Varying an antibody Fv against a phytoplasma phage-associated protein

A glutamate on a helix, with threonines and a lysine just before it in the chain, marked the middle of the modelled site on the Phage-Associated Protein of Phytoplasma australiense. The binder was an antibody Fv.

Target sequence: MQTHKIDILDVATYLINHQNKNDYTPLKLQKLVFFVYAKNLIDTNQSMFNNDFESWHYGPVSPKLYTNLPKDQKPLNYQQKIKENYDQNIFSQQEKEIMDYVIEKYGPKTATELVNITHRPNSPWERSYISQYFALNNIPDKLIQNYYSQRNRKV

Starting Fv: VH: QVQLVQSGAEVKKPGSSVKVSCKASGYTSYSYLIHWVRQAPGQGLEWMGEINPKFGLTDYNQRFKGRVTITADESTSTAYMELSSLRSEDTAVYYCARQIDDDDDIDMIWGQGTLVTVSS VL: DIVMTQTPLSLSVTPGQPASISCRSSQSFLSSYSPRSFHWYLQKPGQSPQLLIYEGSKRASGVPDRFSGSGSGTDFTLKISRVEAEDVGVYYCMQRNNGQRTFGQGTKLEIK

Predicted structure:
């Protein structure tokens, strides 16, 4: 397991601070951080942060992020601090470009649309979800790489 | 071939509620969203909200906050829009529309519309 | 709230001639939204709306190549290179932004 200088709470904070309006609910944020993780993995063949994503009913969810977010689905705002001592300068230029790409491509979409996208046939979520019908299951990097490396399945 | 068939026109009194149905006919294996859009006489289109029928997950236009409820019955391939506390300004044609959100393609089909008239 | 302003509101065009419709979103949509959130719809007389152009410039399935979209930021344009009789109707721009969808007021296209 790699040691990462960035964790999912750093990425989540960046996304919250760069939303255009307060529409990033906990559900939407979970999908956006998953797309950041997937995009970095495909573009660089390396993990940006530790992968703890699981296949839940409404798509990929990080339990670590889940426990650090409000449980209601009210929009998050700049004043909600989910990580102490956040410093956006820990991100490389490439990491910022990946996060900004995700904001630009997926930020305008609703949480409902993002859930629908993560539920596409043979998606990393679906393959993990089906294999663990009676048990919790992780969404491993291999499923993400297999799905998004195909010609018509880009993050 | 997929078609969306909506329930018939309705006449309602102010303060009451209306529930419009939207039934998808034809087969699709794709996950999809159902949207509701209304059009007052002589006016433009106004988006009301959406639902993922498989999960019942919804998103609403904040202008309708608390008055609109969108539901779906997956077993009958039917979505519903209920608008409460009706006012004369709610007189409009109400459309449902289906969206399949693929990478660079958007496949949208629309129902025929349902006229709801709110008058005393 | 959120405003999408179309220009012109009405357009009368001789068949075979070009047409152009402009759409501007209000400043509340401005913080770096891409063409991905911007779409055009056509509502022909007596019909339901149909998607015409999505993500600023992409034609929906079955839309002829005489329709083109362009623009960025807050300003977008729909062009018809040669108007045909079947093009009559009301054209709406729409922007998806922060989970909301806002339509312009519409541009009525007529044949002269």
């Amino acid at each position: 397991m790699q040691t990462h200088k960035i964790d999912i709470l750093d990425v989540a904070t960046y996304l919250i601070n760069h939303q255009n309006k307060n529409d990033y609910t906990p559900l939407k944020l979970q999908k956006l951080v998953f797309f950041v993780y997937a995009k970095n993995l495909i573009d660089t063949n390396q993990s940006m942060f530790n992968n703890d994503f699981e296949s839940w009913h409404y798509g990929p969810v990080s339990p670590k992020l889940y426990t650090n977010l409000p449980k209601d689905q009210k929009p998050l705002n700049y004043q909600q601090k989910i990580k102490e001592n956040y410093d956006q300068n820990i991100f490389s230029q490439q990491e910022k470009e990946i996060m900004d790409y995700v904001i630009e491509k997926y930020g305008p979409k609703t949480a409902t649309e993002l859930v629908n996208i993560t539920h596409r046939p043979n998606s990393p979520w679906e393959r993990s979800y089906i294999s663990q019908y009676f048990a919790l299951n992780n969404i491993p990097d291999k499923l993400i790489q297999n799905y998004y490396s195909q010609r018509n399945r880009k993050v | 071939q997929v078609q969306l068939v909506q329930s018939g026109a309705e006449v309602k009194k102010p303060g009451s509620s209306v529930k419009v149905s939207c039934k998808a006919s034809g087969y699709t294996s794709y996950s999809y969203l159902i949207h509701w859009v209304r059009q007052a006489p002589g006016q433009g289109l106004e988006w009301m909200g959406e639902i993922n029928p498989k999960f019942g997950l919804t998103d609403y236009n904040q202008r309708f906050k608390g008055r609109v409820t969108i539901t779906a019955d997956e077993s009958t391939s039917t979505a519903y829009m209920e608008l409460s506390s009706l006012r004369s300004e709610d007189t409009a044609v109400y459309y449902c529309a289906r969206q399949i959100d693929d990478d660079d393609d958007i496949d949208m089909i629309w129902g025929q519309g349902t006229l709801v008239t709110v008058s005393s | 709230d959120i405003v999408m302003t179309q220009t012109p509101l009405s357009l009368s065009v001789t068949p075979g001639q070009p047409a152009s419709i402009s759409c501007r979103s209000s400043q509340s949509f401005l913080s770096s939204y891409s063409p991905r959130s911007f779409h055009w719809y056509l509502q022909k007389p007596g019909q339901s709306p149909q998607l015409l152009i999505y993500e600023g410039s992409k034609r929906a399935s079955g839309v002829p190549d005489r329709f083109s979209g362009s623009g960025s930021g807050t300003d977008f344009t729909l062009k018809i290179s040669r108007v045909e009789a079947e093009d009559v109707g009301v054209y709406y721009c729409m922007q998806r932004n922060n989970g909301q969808r806002t339509f312009g007021q519409g541009t009525k296209l007529e044949i002269k």

Every structure and outcome here came from a computer prediction of the interface, and none from an assay. Binder residues carry H: or L: for the heavy or light chain, while target residues, such as that glutamate, E113, have no prefix. Numbering is sequential along each chain. Each mutant was built on and compared with the template, meaning the best design up to that point.

1. L:S28H replaced a CDR-L1 serine that only grazed K21. The mutant probably bound about as strongly as the template, which was kept. The histidine found no steady partner, and H:D101 lost its contact with I117. The position seemed too peripheral to matter much.

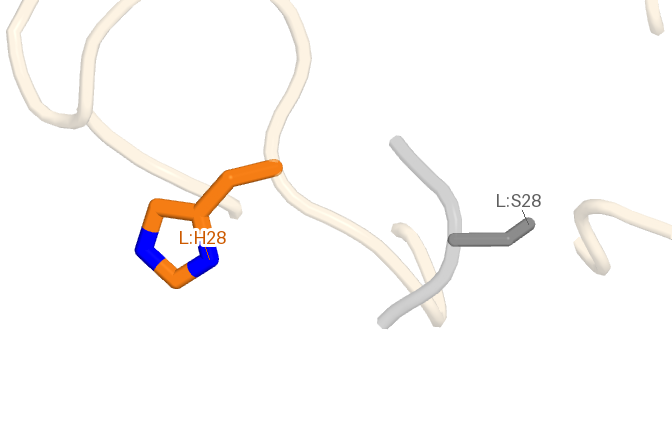
L:S28H is shown with the old binder laid onto the new pose, the old side chain gray and the new one orange, with no target residue (blue in the close-ups) near enough to draw. Here and below, any dashes link polar atoms that lie close in one sampled model; a bond that most other predictions lack is treated as absent in the text.

2. L:R36K altered a CDR-L1 arginine that lay against E104 and K105 and formed a salt bridge with E104. Grafting it onto the template greatly loosened the predicted grip, and it was dropped. The Fv could no longer be placed reliably on the target. Lysine kept the positive charge, so charge alone was apparently not enough here.

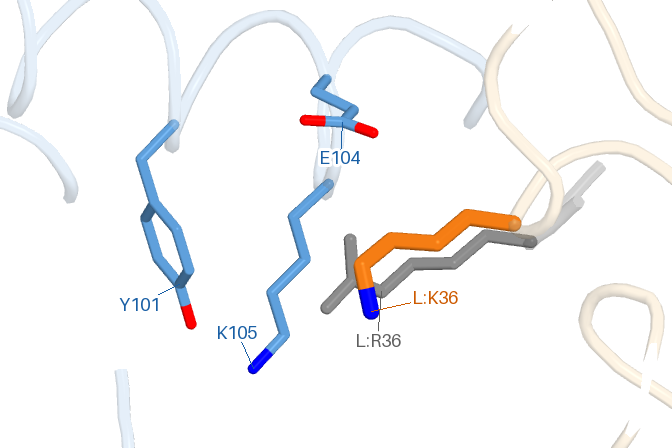
L:R36K is shown with target residues Y101, E104 and K105.

3. H:Y32V removed a CDR-H1 aromatic ring from a residue that brushed N116. The mutant was predicted to engage the target about as strongly as the template did and was not adopted. Valine brushed N116 too, while H:L33 came away from T112. The ring probably contributed little.

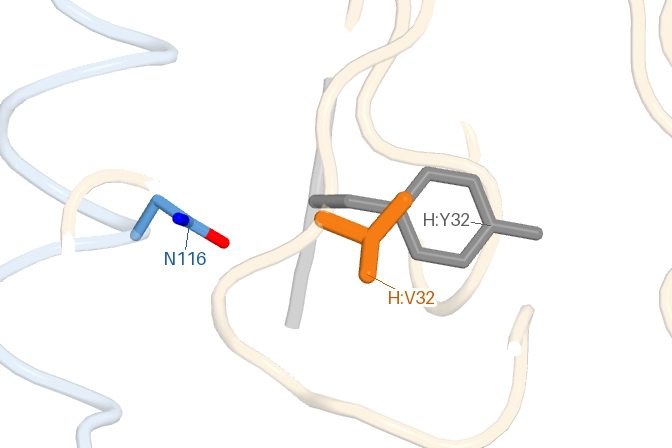
H:Y32V is shown beside target residue N116.

4. L:G99D put an acidic side chain on a CDR-L3 glycine that had faint contact with D23, K28, P108 and T110. The mutant's computed binding far outperformed the template's, and it became the new template. The aspartate itself only skimmed T110, but its neighbours gained contacts: L:R96 hydrogen-bonded to the P108 backbone and leaned on K109, and L:N98 hydrogen-bonded to K28. Meanwhile H:L33 left T112, H:L57 left L27, and H:Q99 lost its hydrogen bond to E113. Replacing a flexible glycine may have steadied CDR-L3 in a shape that suited the target.

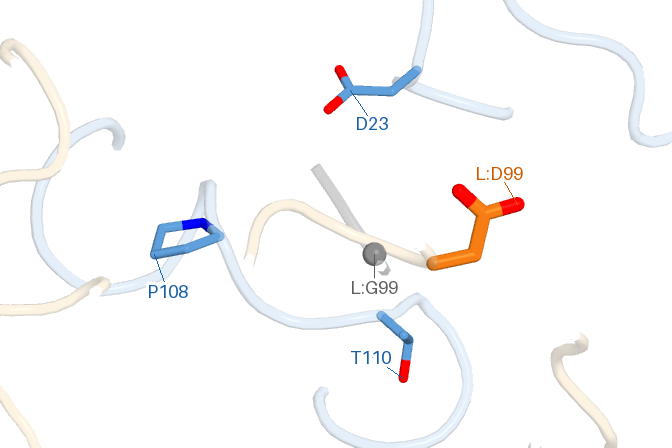
L:G99D is shown with target residues D23, P108 and T110.

5. L:R101E reversed the charge of a CDR-L3 arginine that formed a salt bridge with E113. The mutant probably bound far less strongly and was discarded. No dependable complex emerged. The likely cause was that an attraction to E113 had become a repulsion between carboxylates.

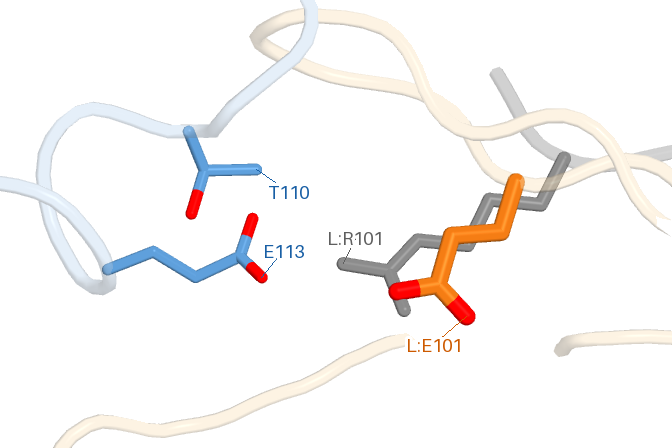
L:R101E is laid onto the template's pose, with target residues T110 and E113.

6. L:R36N put a short, neutral amide in place of the arginine that rested on E104 and K105 and paired its charge with E104. On the template, this left the modelled grip essentially unchanged, so the arginine stayed. Asparagine still touched E104 and hydrogen-bonded to its backbone. H:S31 gained hydrogen bonds to N116 and H119, while H:D59 lost its bond to the T112 backbone. The salt bridge thus seemed replaceable. Why asparagine was tolerated when lysine was not remained unclear, although lysine had been tested before L:G99D was present.

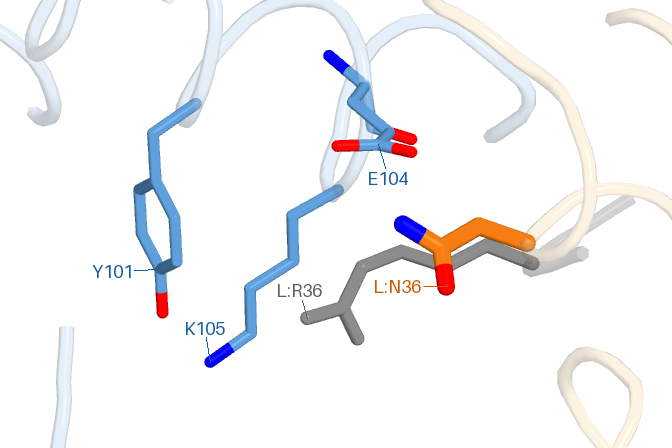
L:R36N is shown with target residues Y101, E104 and K105.

7. H:D101I+L:Y33L+L:R96I made three positions aliphatic. In CDR-H3, H:D101 had held R120 by a salt bridge and a backbone hydrogen bond, and in CDR-L1, L:Y33 had covered N20, I103, G107 and P108. L:R96 had lain along P108 and the like-charged K109, bonding to the P108 backbone and forming a salt bridge with E113. Predicted binding fell far below the template's, and the set was rejected. No trustworthy arrangement was found. Lost charge pairs or lost aromatic surface could have been responsible, but their effects could not be separated.

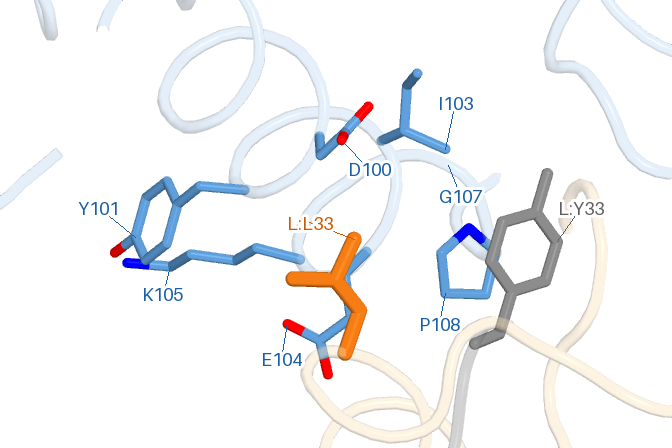
L:Y33L is laid onto the template's pose, with target residues including I103, E104, G107 and P108.

8. H:F55T+L:F29L+L:R96S shrank three side chains. H:F55 in CDR-H2 had pressed against H57, Y58 and H119, L:F29 in CDR-L1 had met N20 and K21, and L:R96 had reached P108, K109 and E113. The mutant was computed to engage the target far less strongly than the template did and was set aside. Its placement was uncertain. Trimming several parts of the interface at once may have removed too much support, with no single substitution clearly to blame.

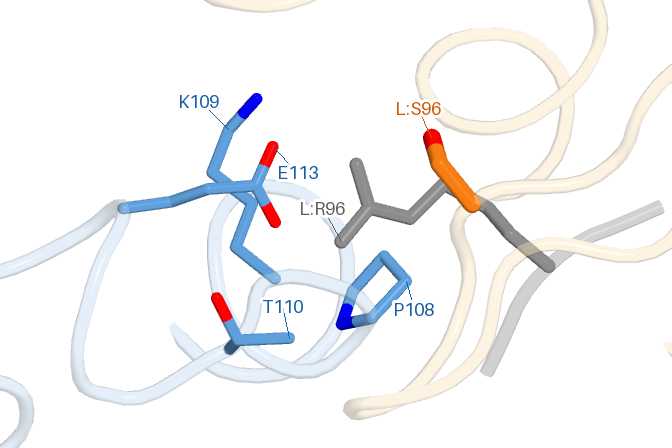
L:R96S is laid onto the template's pose, with target residues P108, K109, T110 and E113.

9. H:L33N+H:F55Y+L:L30Y changed a CDR-H1 leucine lying on E113 and N116, the phenylalanine against H57, Y58 and H119, and a CDR-L1 leucine that scarcely reached N20. The mutant probably bound far less strongly, and the template stood. The prediction settled on no reliable binding mode. A polar amide at H:33 or an added hydroxyl at H:55 might have disturbed close packing, but neither was tested alone.

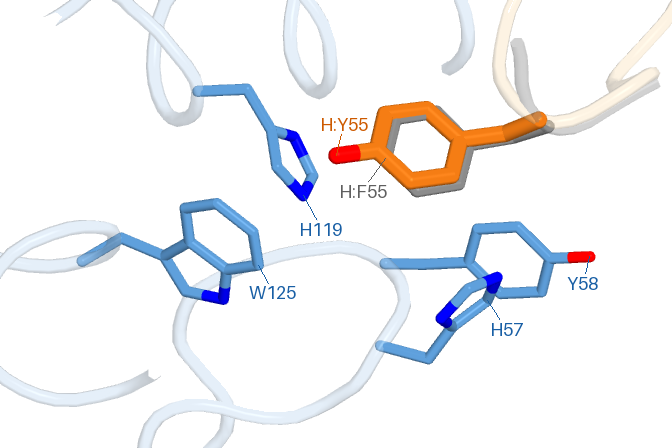
H:F55Y is shown with target residues H57, Y58, H119 and W125.

10. H:F55V exchanged the ring that contacted H57, Y58 and H119 for a small, branched hydrocarbon. Grafting it onto the template improved the predicted grip, and it was carried forward. Valine kept H57 and Y58 but let go of H119. H:L57 regained L27, H:S31 hydrogen-bonded to the N116 backbone and L:Q27 to K21, although H:D103 lost its salt bridge with R120. A compact nonpolar group may have let the heavy chain sit more comfortably against the target's rings.

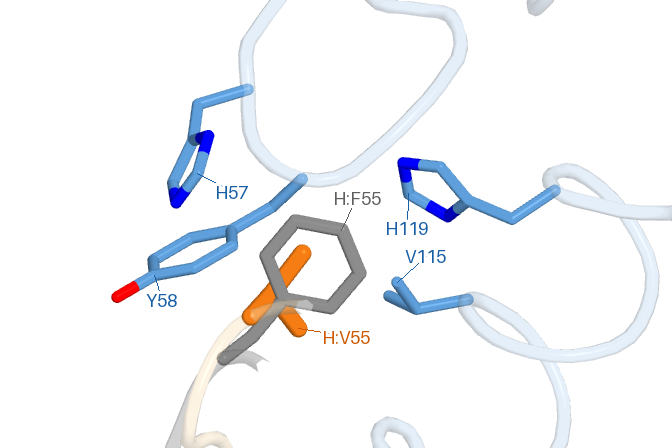
H:F55V is shown with target residues H57, Y58, V115 and H119.

11. H:S29F+L:S34K+L:R101Y replaced a CDR-H1 serine at the edge of P121, a CDR-L1 serine with no lasting contact, and the arginine paired with E113. The mutant's modelled binding underperformed the template's by a wide margin, and it was not kept. The complex was too uncertain to read contacts from. Loss of the E113 salt bridge was a plausible cause, in line with L:R101E, though the other substitutions may have contributed.

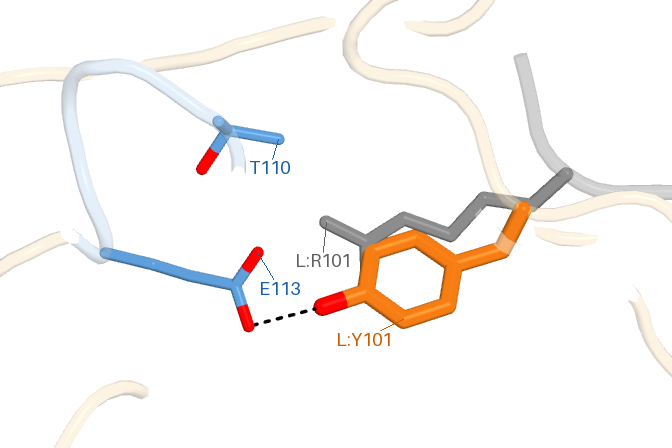
L:R101Y is shown with target residues T110 and E113.

12. L:R96T shortened the arginine that lay on P108, hydrogen-bonded to its backbone and formed a salt bridge with E113. The mutant probably bound far less strongly and was dropped. It had no well-defined position on the target. In this template, either the loss of the arginine's contacts or the branched shape of threonine may have been costly.

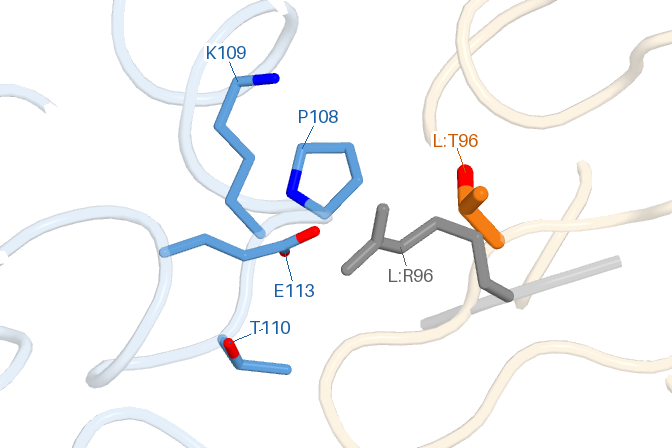
L:R96T is shown with target residues P108, K109, T110 and E113.

13. H:N52V+L:L30Y+L:R96S changed a CDR-H2 asparagine loosely touching T112, V115 and N116, the leucine near N20, and the arginine on P108 and E113. The mutant was predicted to engage the target more strongly than the template did, and it took over as template. H:V52 settled against T112 and N116, whereas L:Y30 had no stable partner and L:S96 only grazed P108 and T110. H:L33 gained T112, H:S31 added a hydrogen bond to N116, and H:E50 moved its hydrogen bond from T110 to T112 and no longer sat close to the like-charged E113. A better heavy-chain fit may have offset the missing arginine, or serine may have fitted where threonine had not. L:L30Y and L:R96S had each appeared in a much poorer mutant, so context seemed to matter, and the credit belonged to the set.

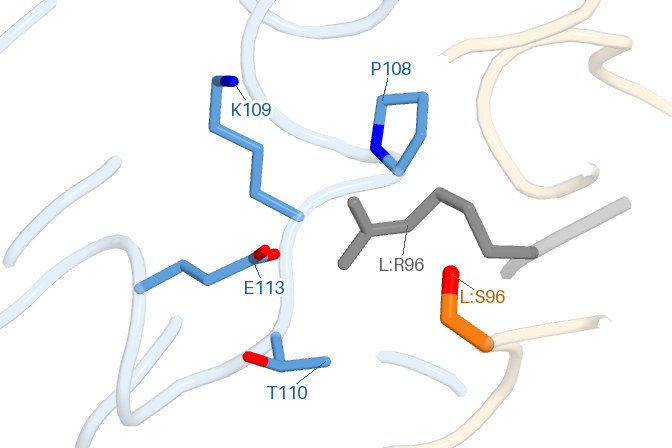
L:R96S is shown with target residues P108, K109, T110 and E113.

14. H:Y30T replaced a CDR-H1 tyrosine in glancing contact with P121. Adding it to the template left the computed grip much the same, and it was not retained. Threonine lightly touched R120 and P121, and other contacts held. This rim position apparently had little need of a large side chain.

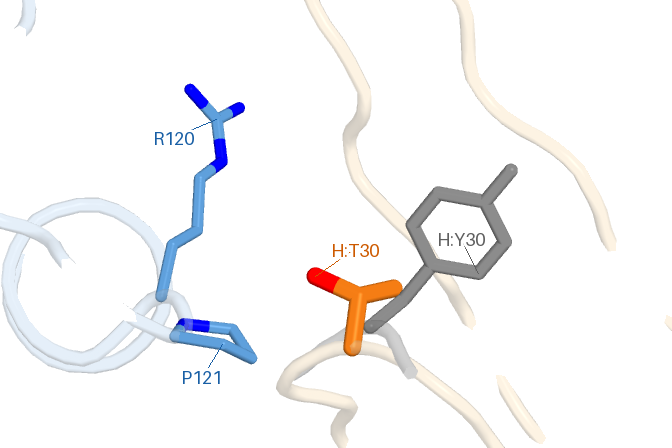
H:Y30T is shown with target residues R120 and P121.

15. H:E50Y put an aromatic ring in place of the CDR-H2 glutamate that lay against T112 and hydrogen-bonded to it. The mutant's predicted binding underperformed the template's, so the glutamate stayed. Tyrosine bonded to T110 and covered T112 and E113, but H:L33 lost contact with both of the latter, and H:Q99 lost its hydrogen bond to E113. The ring probably crowded out its neighbours, a cost that a new bond from H:D59 to T112 did not seem to repay.

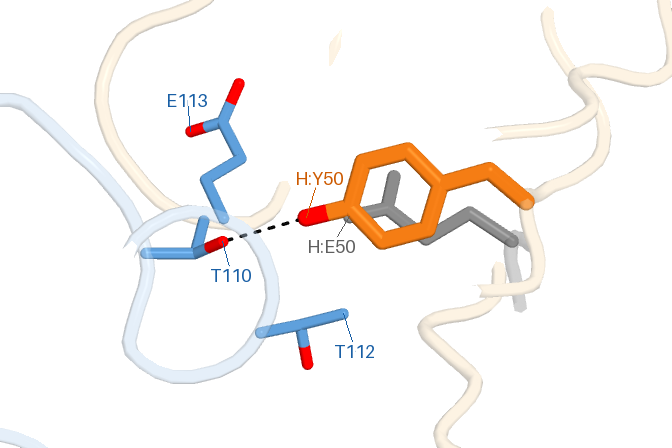
H:E50Y is shown with target residues T110, T112 and E113.

16. L:S37M lengthened a CDR-L1 serine that just reached P108. The mutant probably bound about as strongly, and the template was unchanged. Methionine rested on N20 and P108, L:F29 and L:S31 met N20, and L:Y33 met Q19. Extra contact along this polar edge seemed to be worth little.

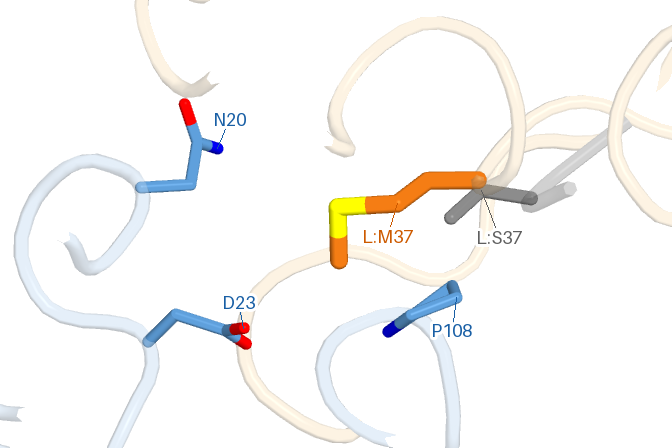
L:S37M is shown with target residues N20, D23 and P108.

17. H:S29F+H:Y32N+H:V52I altered the serine near P121, the tyrosine whose backbone hydrogen-bonded to N116, and the valine against T112 and N116. Grafting the set onto the template sharply loosened the predicted grip, and it was rejected. H:F29 still skimmed P121, H:N32 kept the backbone bond, and H:I52 added V115. However, H:S31 lost its hydrogen bonds to N116, and H:E50 switched its bond from T112 back to T110, while H:D59 bonded to T112. Added bulk may have displaced this polar network, though the responsible substitution was not isolated.

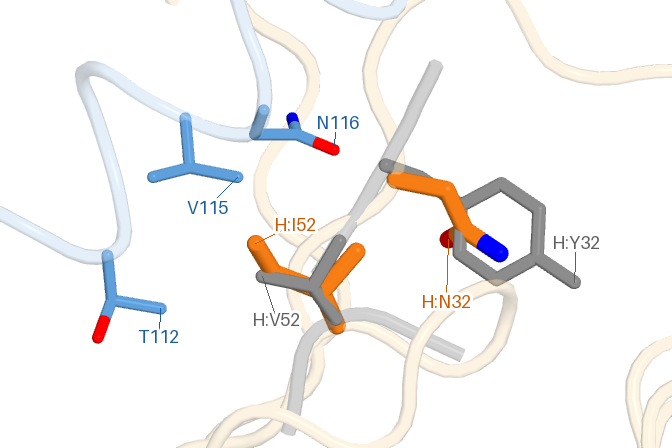
H:V52I and H:Y32N are shown with target residues T112, V115 and N116.

The best design overall was mutant 13, which carried H:N52V+H:F55V+L:L30Y+L:R96S+L:G99D and was predicted to bind far more strongly than the starting Fv.

Final Fv: VH: QVQLVQSGAEVKKPGSSVKVSCKASGYTSYSYLIHWVRQAPGQGLEWMGEIVPKVGLTDYNQRFKGRVTITADESTSTAYMELSSLRSEDTAVYYCARQIDDDDDIDMIWGQGTLVTVSS VL: DIVMTQTPLSLSVTPGQPASISCRSSQSFYSSYSPRSFHWYLQKPGQSPQLLIYEGSKRASGVPDRFSGSGSGTDFTLKISRVEAEDVGVYYCMQSNNDQRTFGQGTKLEIK

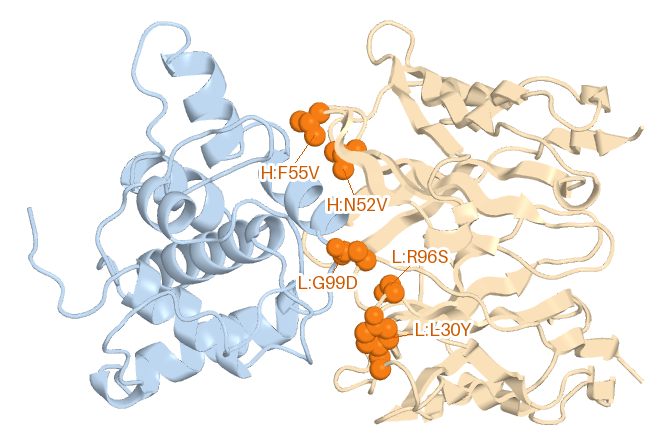
The whole final complex is shown with the target pale blue, the binder pale orange and the side chains that differ from the start as orange spheres.

The predictions favored a binder centred on the target's stretch from T110 to N116. E113 called for a positive partner at L:R101, supported by a hydrogen bond from H:Q99. Aspartate was much preferred to glycine at L:99, and in the final complex it met T110 and bonded to the A111 backbone. Around T112 and N116, the favored arrangement combined modest aliphatic side chains, H:L33 and H:V52, with hydrogen bonds from H:S31 and H:E50. Beside H57 and Y58, valine suited H:55 better than phenylalanine. Salt bridges ringed this core, joining H:K54 to E126, H:D102 to R153, L:E55 to K109 and L:R36 to E104, although asparagine could stand in at L:36.

The predictions disfavored an acid at L:101, a bulky ring at H:50, lysine at L:36 and threonine at L:96, and they tolerated losing L:R96 only as serine alongside H:N52V and L:L30Y. Single substitutions at L:28, L:37, H:30 and H:32 made little difference, even when they added contacts.